The target is a bacterial putative toxin-antitoxin system toxin component of the PIN family.

Target sequence: MISAVLDTNVLASGTVSSYNPPSQILDAWRLGQFELITSEHIINELYRTFQKPYFQNHISADDMISFIDLLQNESTITPITTKVSGVAVHPEDDIILATAVSAKADYLVTGDVRLLQKVGSTFREVKLVNPIDFLKILKQQT

Starting minibinder sequence: SRLRERILDHLLVITGKFKLARSRAEASSSPDFGAWMRELDVLQPMIREIEGIGARMARLDPGSAAYKALYKEGHADLKVLRERLKALRAQL

Every structure and every effect on binding described here comes from computation, and none has been measured.

Which direction does predicted binding move when the starting binder takes the mutation H75R? Upward. H75, on the binder's third helix, has no steady contact with the target, whereas arginine forms a salt bridge with target D69. A longer side chain with a dependable positive charge seems better able to reach this carboxylate. The candidate becomes the running best.

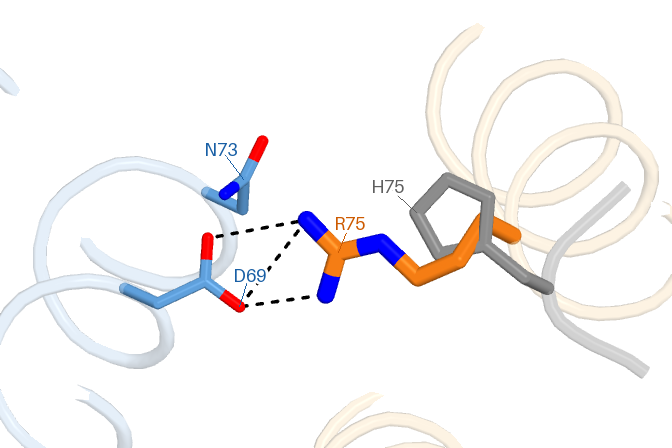
H75R beside target D69 and N73, with the old side chain gray, the new one orange and the target's residues blue. Only one of the repeated predictions is pictured each time, with dashes for its possible hydrogen bonds; the text follows the consensus of the predictions, so the two can differ.

Does the L20W candidate gain or lose affinity for the target? It gains predicted affinity. Leucine at this position on the binder's first helix rests against target M1, and so does tryptophan. The partner is the same, so the benefit may come from the broader surface that an indole ring offers a methionine. L20W joins H75R in the running best.

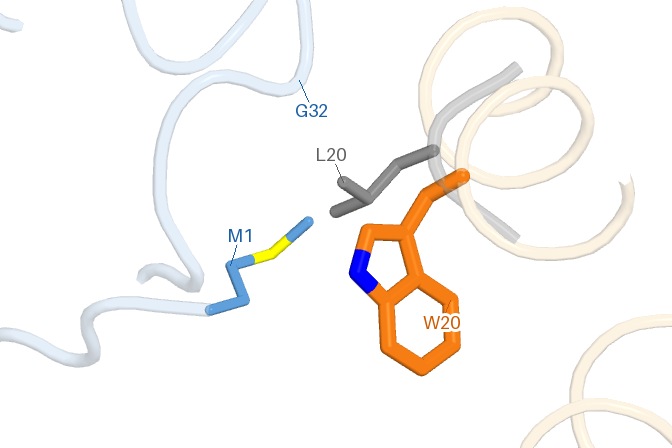
L20W with target M1 and G32.

What happens to binding when the binder carries R2S, K17R, W20R and R75M? It is predicted to deteriorate sharply. Serine at binder position 2 gives up contact with target D62 and a salt bridge to D63, and methionine at 75 gives up the bridge to target D69. Binder V13 also loses contact with target W29.

There are gains too: binder R17 adds a salt bridge to target E74, R20 stays against target M1 while hydrogen bonding to the backbone of G32, and the binder's S1 backbone bonds to target D63. Evidently these do not compensate, though no single mutation can be blamed. The running best stands.

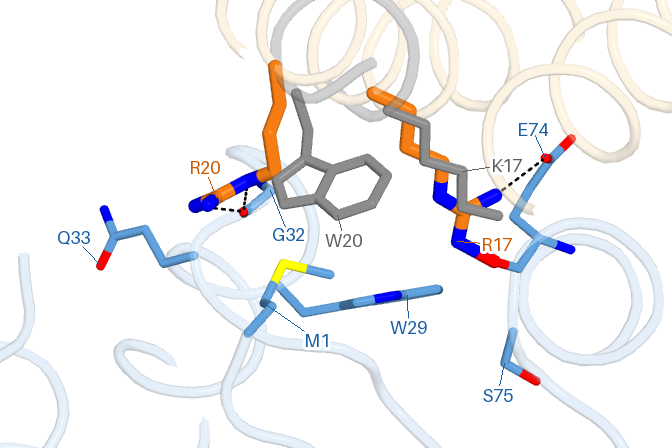
K17R and W20R among target M1, W29, G32, Q33, E74 and S75.

True or false: would a candidate with R6S, H10K, R75K and R89Y outperform the running best? False, it is expected to fall far short. It cannot be placed reliably on the target, so we know only what the old binder residues do. R6 hydrogen bonds to target S66, R75 pairs with target D69, and R89 grazes target M1. H10 nestles among target D69, L70, N73 and E74, hydrogen bonding to both acids. Losing that fitted ring is a plausible cause, but it is not tested alone. None of these mutations is kept.

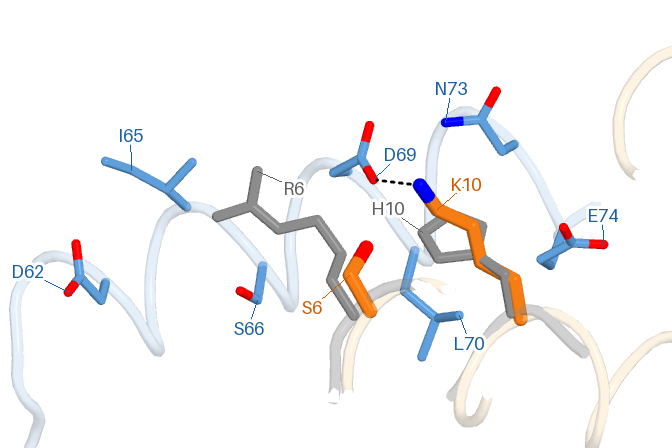
H10K and R6S with target D62, I65, S66, D69, L70, N73 and E74.

Does R6W hurt or help binding? It hurts badly, according to the prediction. On the first helix, R6 lies against target S66 and hydrogen bonds to it, while tryptophan only skims target D69 and N73. One turn along, binder H10 loses its hydrogen bonds to target D69 and E74 and its packing against D69. It bonds to target N73 instead, and binder K17 gains a salt bridge to target E74. The bulky ring may be nudging the histidine out of place. R6 stays.

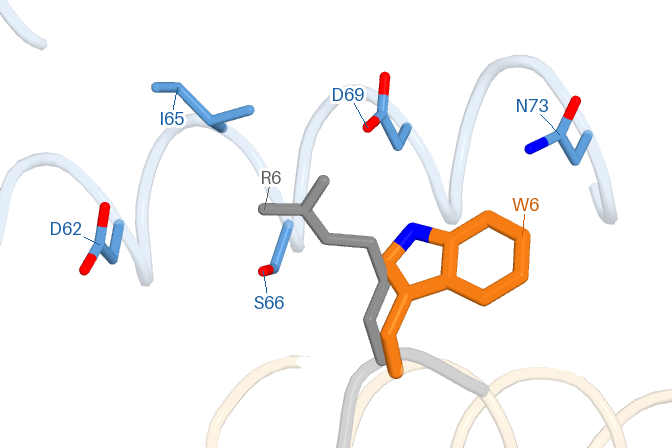
R6W near target D62, I65, S66, D69 and N73.

Which way does predicted binding move with R89K? Nowhere; it stays about flat. R89, late in the third helix, makes only glancing contact with target M1, and lysine has no steady partner, so little seems to be at stake here. Binder K17 picks up a salt bridge to target E74 without evident benefit. The mutation is not carried forward.

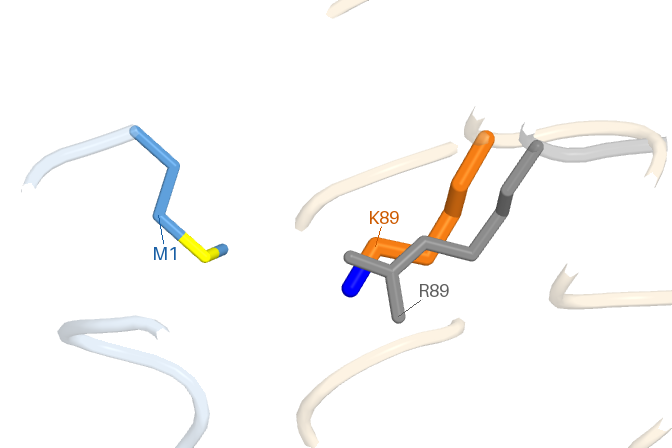
R89K and target M1.

Does a candidate with L12K and I14L gain or lose affinity? Neither; modelled affinity is essentially unchanged. Both positions are on the first helix. L12 brushes target R30 and L31, and lysine settles more firmly against R30, although bringing two positive charges together may offset that. At position 14, leucine lies against target E74 just as isoleucine does. The running best remains as it is.

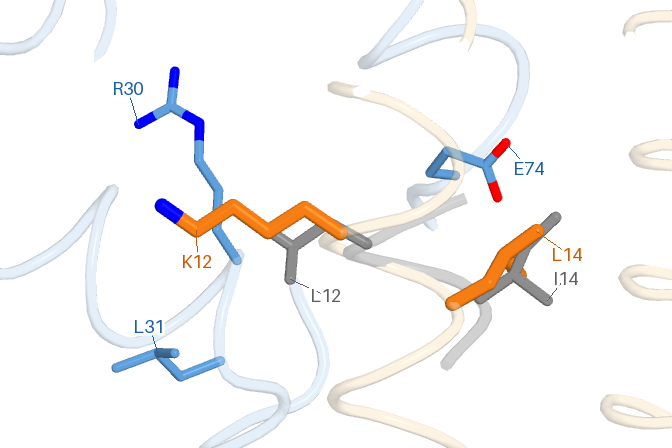
L12K and I14L with target R30, L31 and E74.

What happens to binding when the binder carries I14V? It is predicted to deteriorate. Isoleucine presses against target E74, while valine, one carbon smaller, hardly reaches it. Even a charged residue like glutamate has a hydrocarbon stem to pack against, and this position appears to need enough length to meet it. I14 is retained.

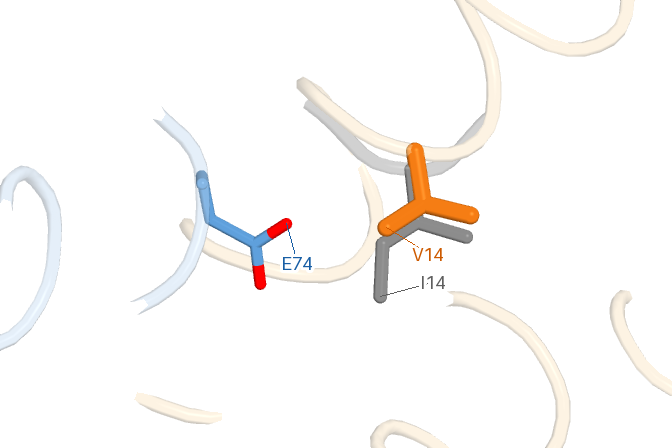
I14V next to target E74.

True or false: would R2S with H10R beat the running best? False, the computed binding is far weaker, and no dependable bound arrangement emerges. The candidate removes both the salt bridge from binder R2 to target D63 and the histidine that bonds to target D69 and E74. Arginine might look attractive beside two acids, yet both candidates that put a long, positive side chain at position 10 fare badly. That suggests shape matters here beyond charge, although each carries other mutations. Neither change is adopted.

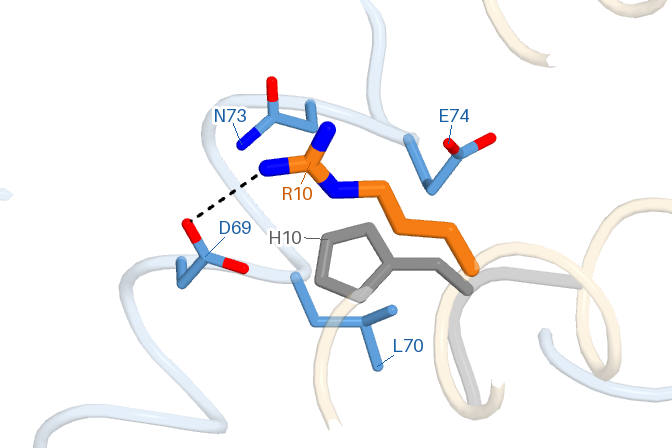
H10R among target D69, L70, N73 and E74.

Does I14L on its own hurt or help? Neither, as far as the prediction can tell. Leucine preserves the packing against target E74 that isoleucine provides. Set beside valine, this suggests that the size of the side chain matters more than where it branches. The running best keeps isoleucine.

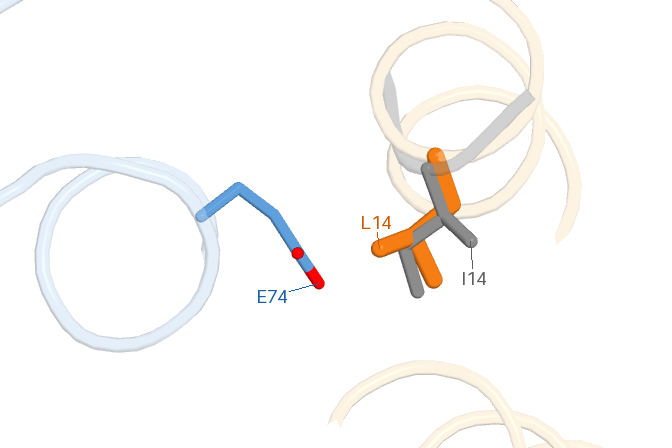
I14L next to target E74.

Which direction does predicted binding move with L12M and D77K? Upward. Where leucine only brushes target R30 and L31, the flexible methionine lies against R30, without the positive charge that lysine brings to that spot. Binder position 77, on the third helix, has no steady contact before or after, though swapping an acid for a base may suit this acidic site from a distance. The credit cannot be divided, and both mutations enter the running best.

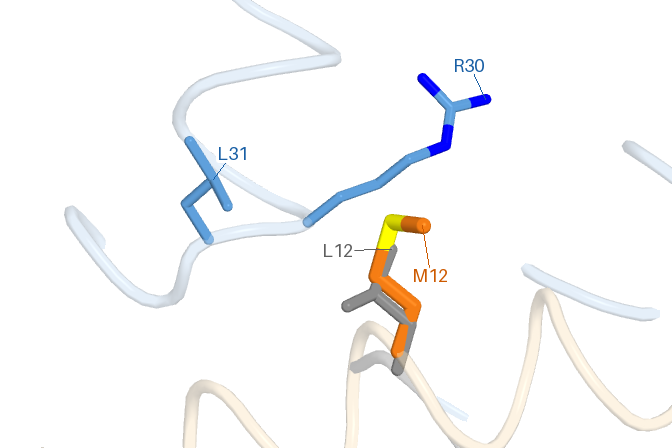
L12M with target R30 and L31.

Does the R82E candidate gain or lose affinity? It loses a great deal of predicted affinity. From the third helix, R82 lies across target N73 and E74, hydrogen bonding to the backbone of the first and forming a salt bridge with the second. Glutamate replaces all this with a negative charge close to E74, probably turning attraction into repulsion. A new bridge from binder K17 to that same acid does not rescue the candidate, and R82 stays.

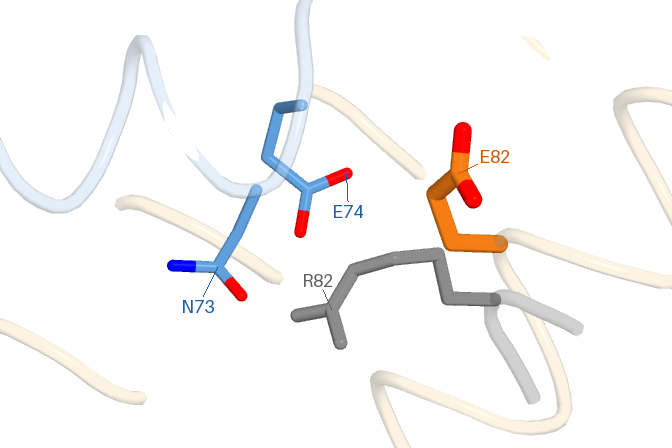
R82E beside target N73 and E74.

What happens to binding with R2Y, D9N, R75E and R89K together? It is expected to weaken. Tyrosine in the binder's opening loop trades contact with target D62 and the D63 salt bridge for a light touch on I65 and S66. Glutamate at 75 loses the bridge to target D69, which pairs instead with binder R6 as that arginine drops its hydrogen bond to target S66. Binder K17 gains a bridge to target E74, while positions 9 and 89 still just graze target L70 and M1, respectively. The lost charge pairs may explain the decline, and the candidate is set aside.

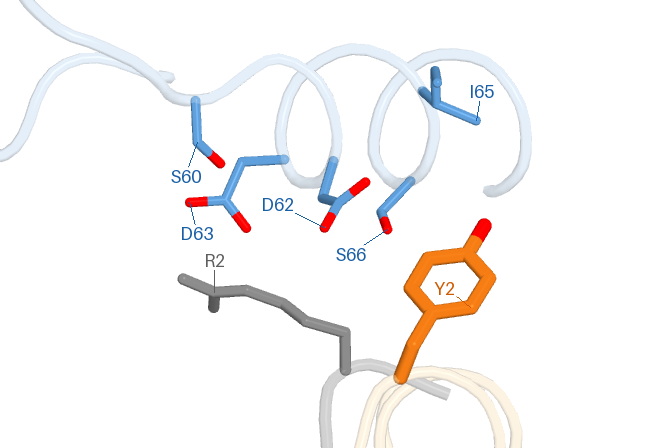
R2Y near target S60, D62, D63, I65 and S66.

True or false: would R2A, V13E, K17R and R82E together outperform the running best? False, predicted binding is far worse, with no trustworthy placement on the target. Binder V13 normally sits among target W29, R30, L70 and E74, a partly greasy setting that probably resists a carboxylate. The candidate also alters the binder residues that bond to target D63 and the E74 backbone, and R82E is already very damaging alone, so the cost of V13E is uncertain. Nothing carries forward.

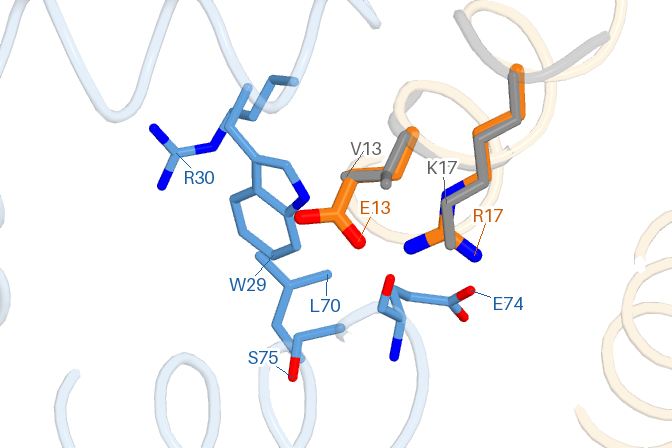
V13E and K17R laid onto the earlier design's pose, with target W29, R30, L70, E74 and S75.

Does K17E hurt or help binding? It hurts severely in the prediction, and the binder no longer finds a convincing position on the target. K17 reaches from the first helix to donate a hydrogen bond to the backbone of target E74. Glutamate cannot donate that bond and would put a negative charge near an acid; either could account for the result. The running best keeps lysine.

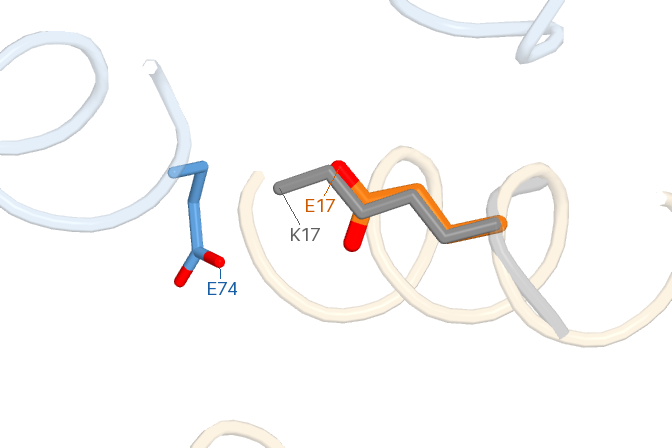
K17E laid onto the earlier design's pose, beside target E74.

Which way does predicted binding move with S1M, R2S, R6I and R89M? Upward. The binder's first residue, previously without a steady partner, now makes a backbone hydrogen bond to target D63, while position 2 lets go of target D62 and D63. Isoleucine at 6 still rests on target S66, but without arginine's hydrogen bond or its salt bridge to target D62. Position 89 continues to skim target M1. Meanwhile binder D9 gains a salt bridge to target R30 and packs against L70.

Perhaps the first helix seats better this way, with compact isoleucine fitting where tryptophan does not, but no mutation is isolated. All four join the running best.

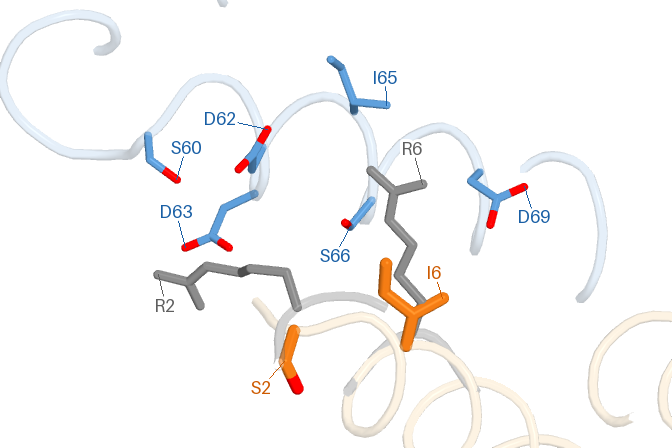
R6I and R2S with target S60, D62, D63, I65, S66 and D69.

Does a candidate with V13A and K17I gain or lose affinity? It loses heavily in computed affinity, and its bound position is too uncertain to read. Alanine is probably too small to fill valine's place among target W29, R30, L70 and E74, and an isoleucine side chain cannot make lysine's hydrogen bond to the target's E74 backbone. Either loss could dominate, and both mutations are discarded.

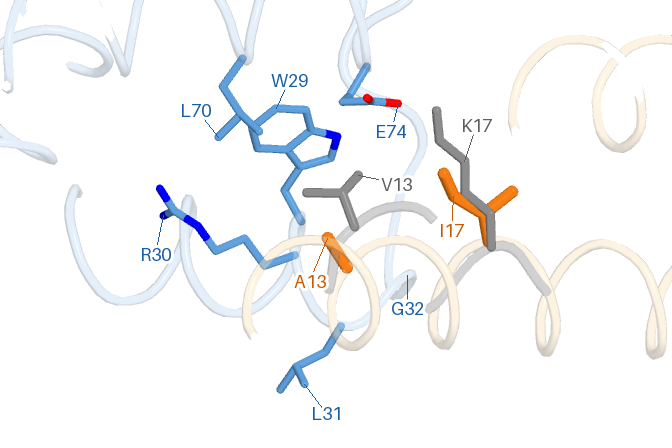
V13A and K17I laid onto the earlier design's pose, with target W29, R30, L31, G32, L70 and E74.

What happens to binding when the current running best carries R82E? It is predicted to deteriorate sharply, this time leaving no reliable complex. Binder R82 holds target N73 and E74 here just as before, and the mutations adopted since apparently cannot make up for reversing its charge. Arginine remains.

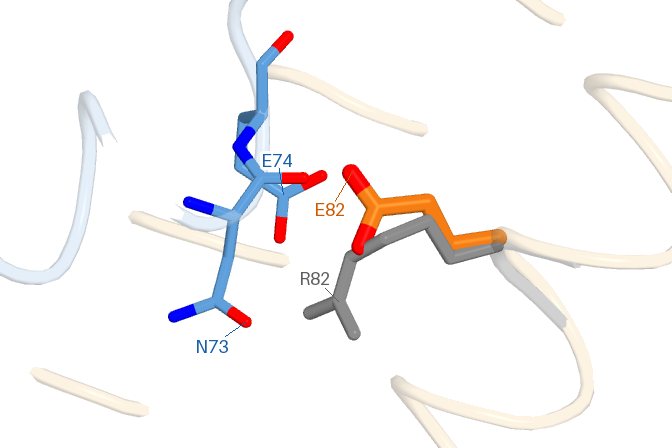
R82E laid onto the earlier design's pose, beside target N73 and E74.

The best design overall therefore carries S1M, R2S, R6I, L12M, L20W, H75R, D77K and R89M. It is predicted to bind far better than the start, and its interface is modelled with confidence.

Final sequence: MSLREIILDHLMVITGKFKWARSRAEASSSPDFGAWMRELDVLQPMIREIEGIGARMARLDPGSAAYKALYKEGRAKLKVLRERLKALMAQL

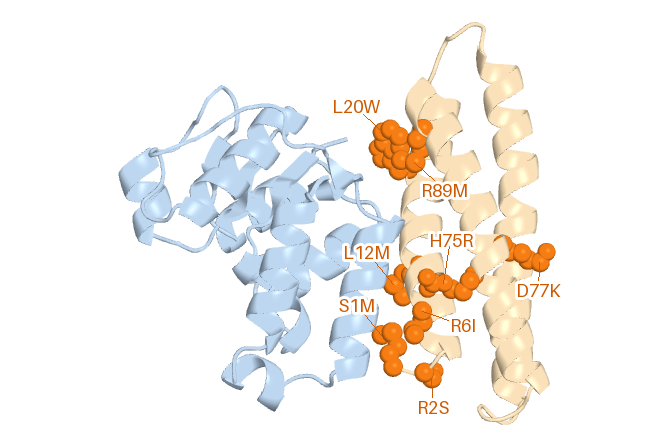
The whole final complex, with the target pale blue, the binder pale orange and the side chains that differ from the start as orange spheres.

So what does this target want from a binder? The predictions favor surrounding the target's acidic D69 and E74 with hydrogen bond donors and positive charges. On the binder, that means histidine at 10 bonding to both acids, lysine at 17 reaching the E74 backbone, and arginines at 75 and 82 pairing with D69 and E74, respectively. They also favor well-sized nonpolar side chains along the first helix: valine at 13 against target W29 and L70, isoleucine or leucine at 14 against target E74, and tryptophan at 20 against target M1. Methionine at 12 and isoleucine at 6 are supported only in combination with other mutations, and binder D9 supplies an acid where the target offers R30.

Position 89 appears tolerant, and the arginines at 2 and 6 can be given up in the right company. What the predictions warn against is an acid at 17 or 82, tryptophan at 6 or a shorter side chain at 14, and, less certainly, replacing the binder's H10, V13 or R75.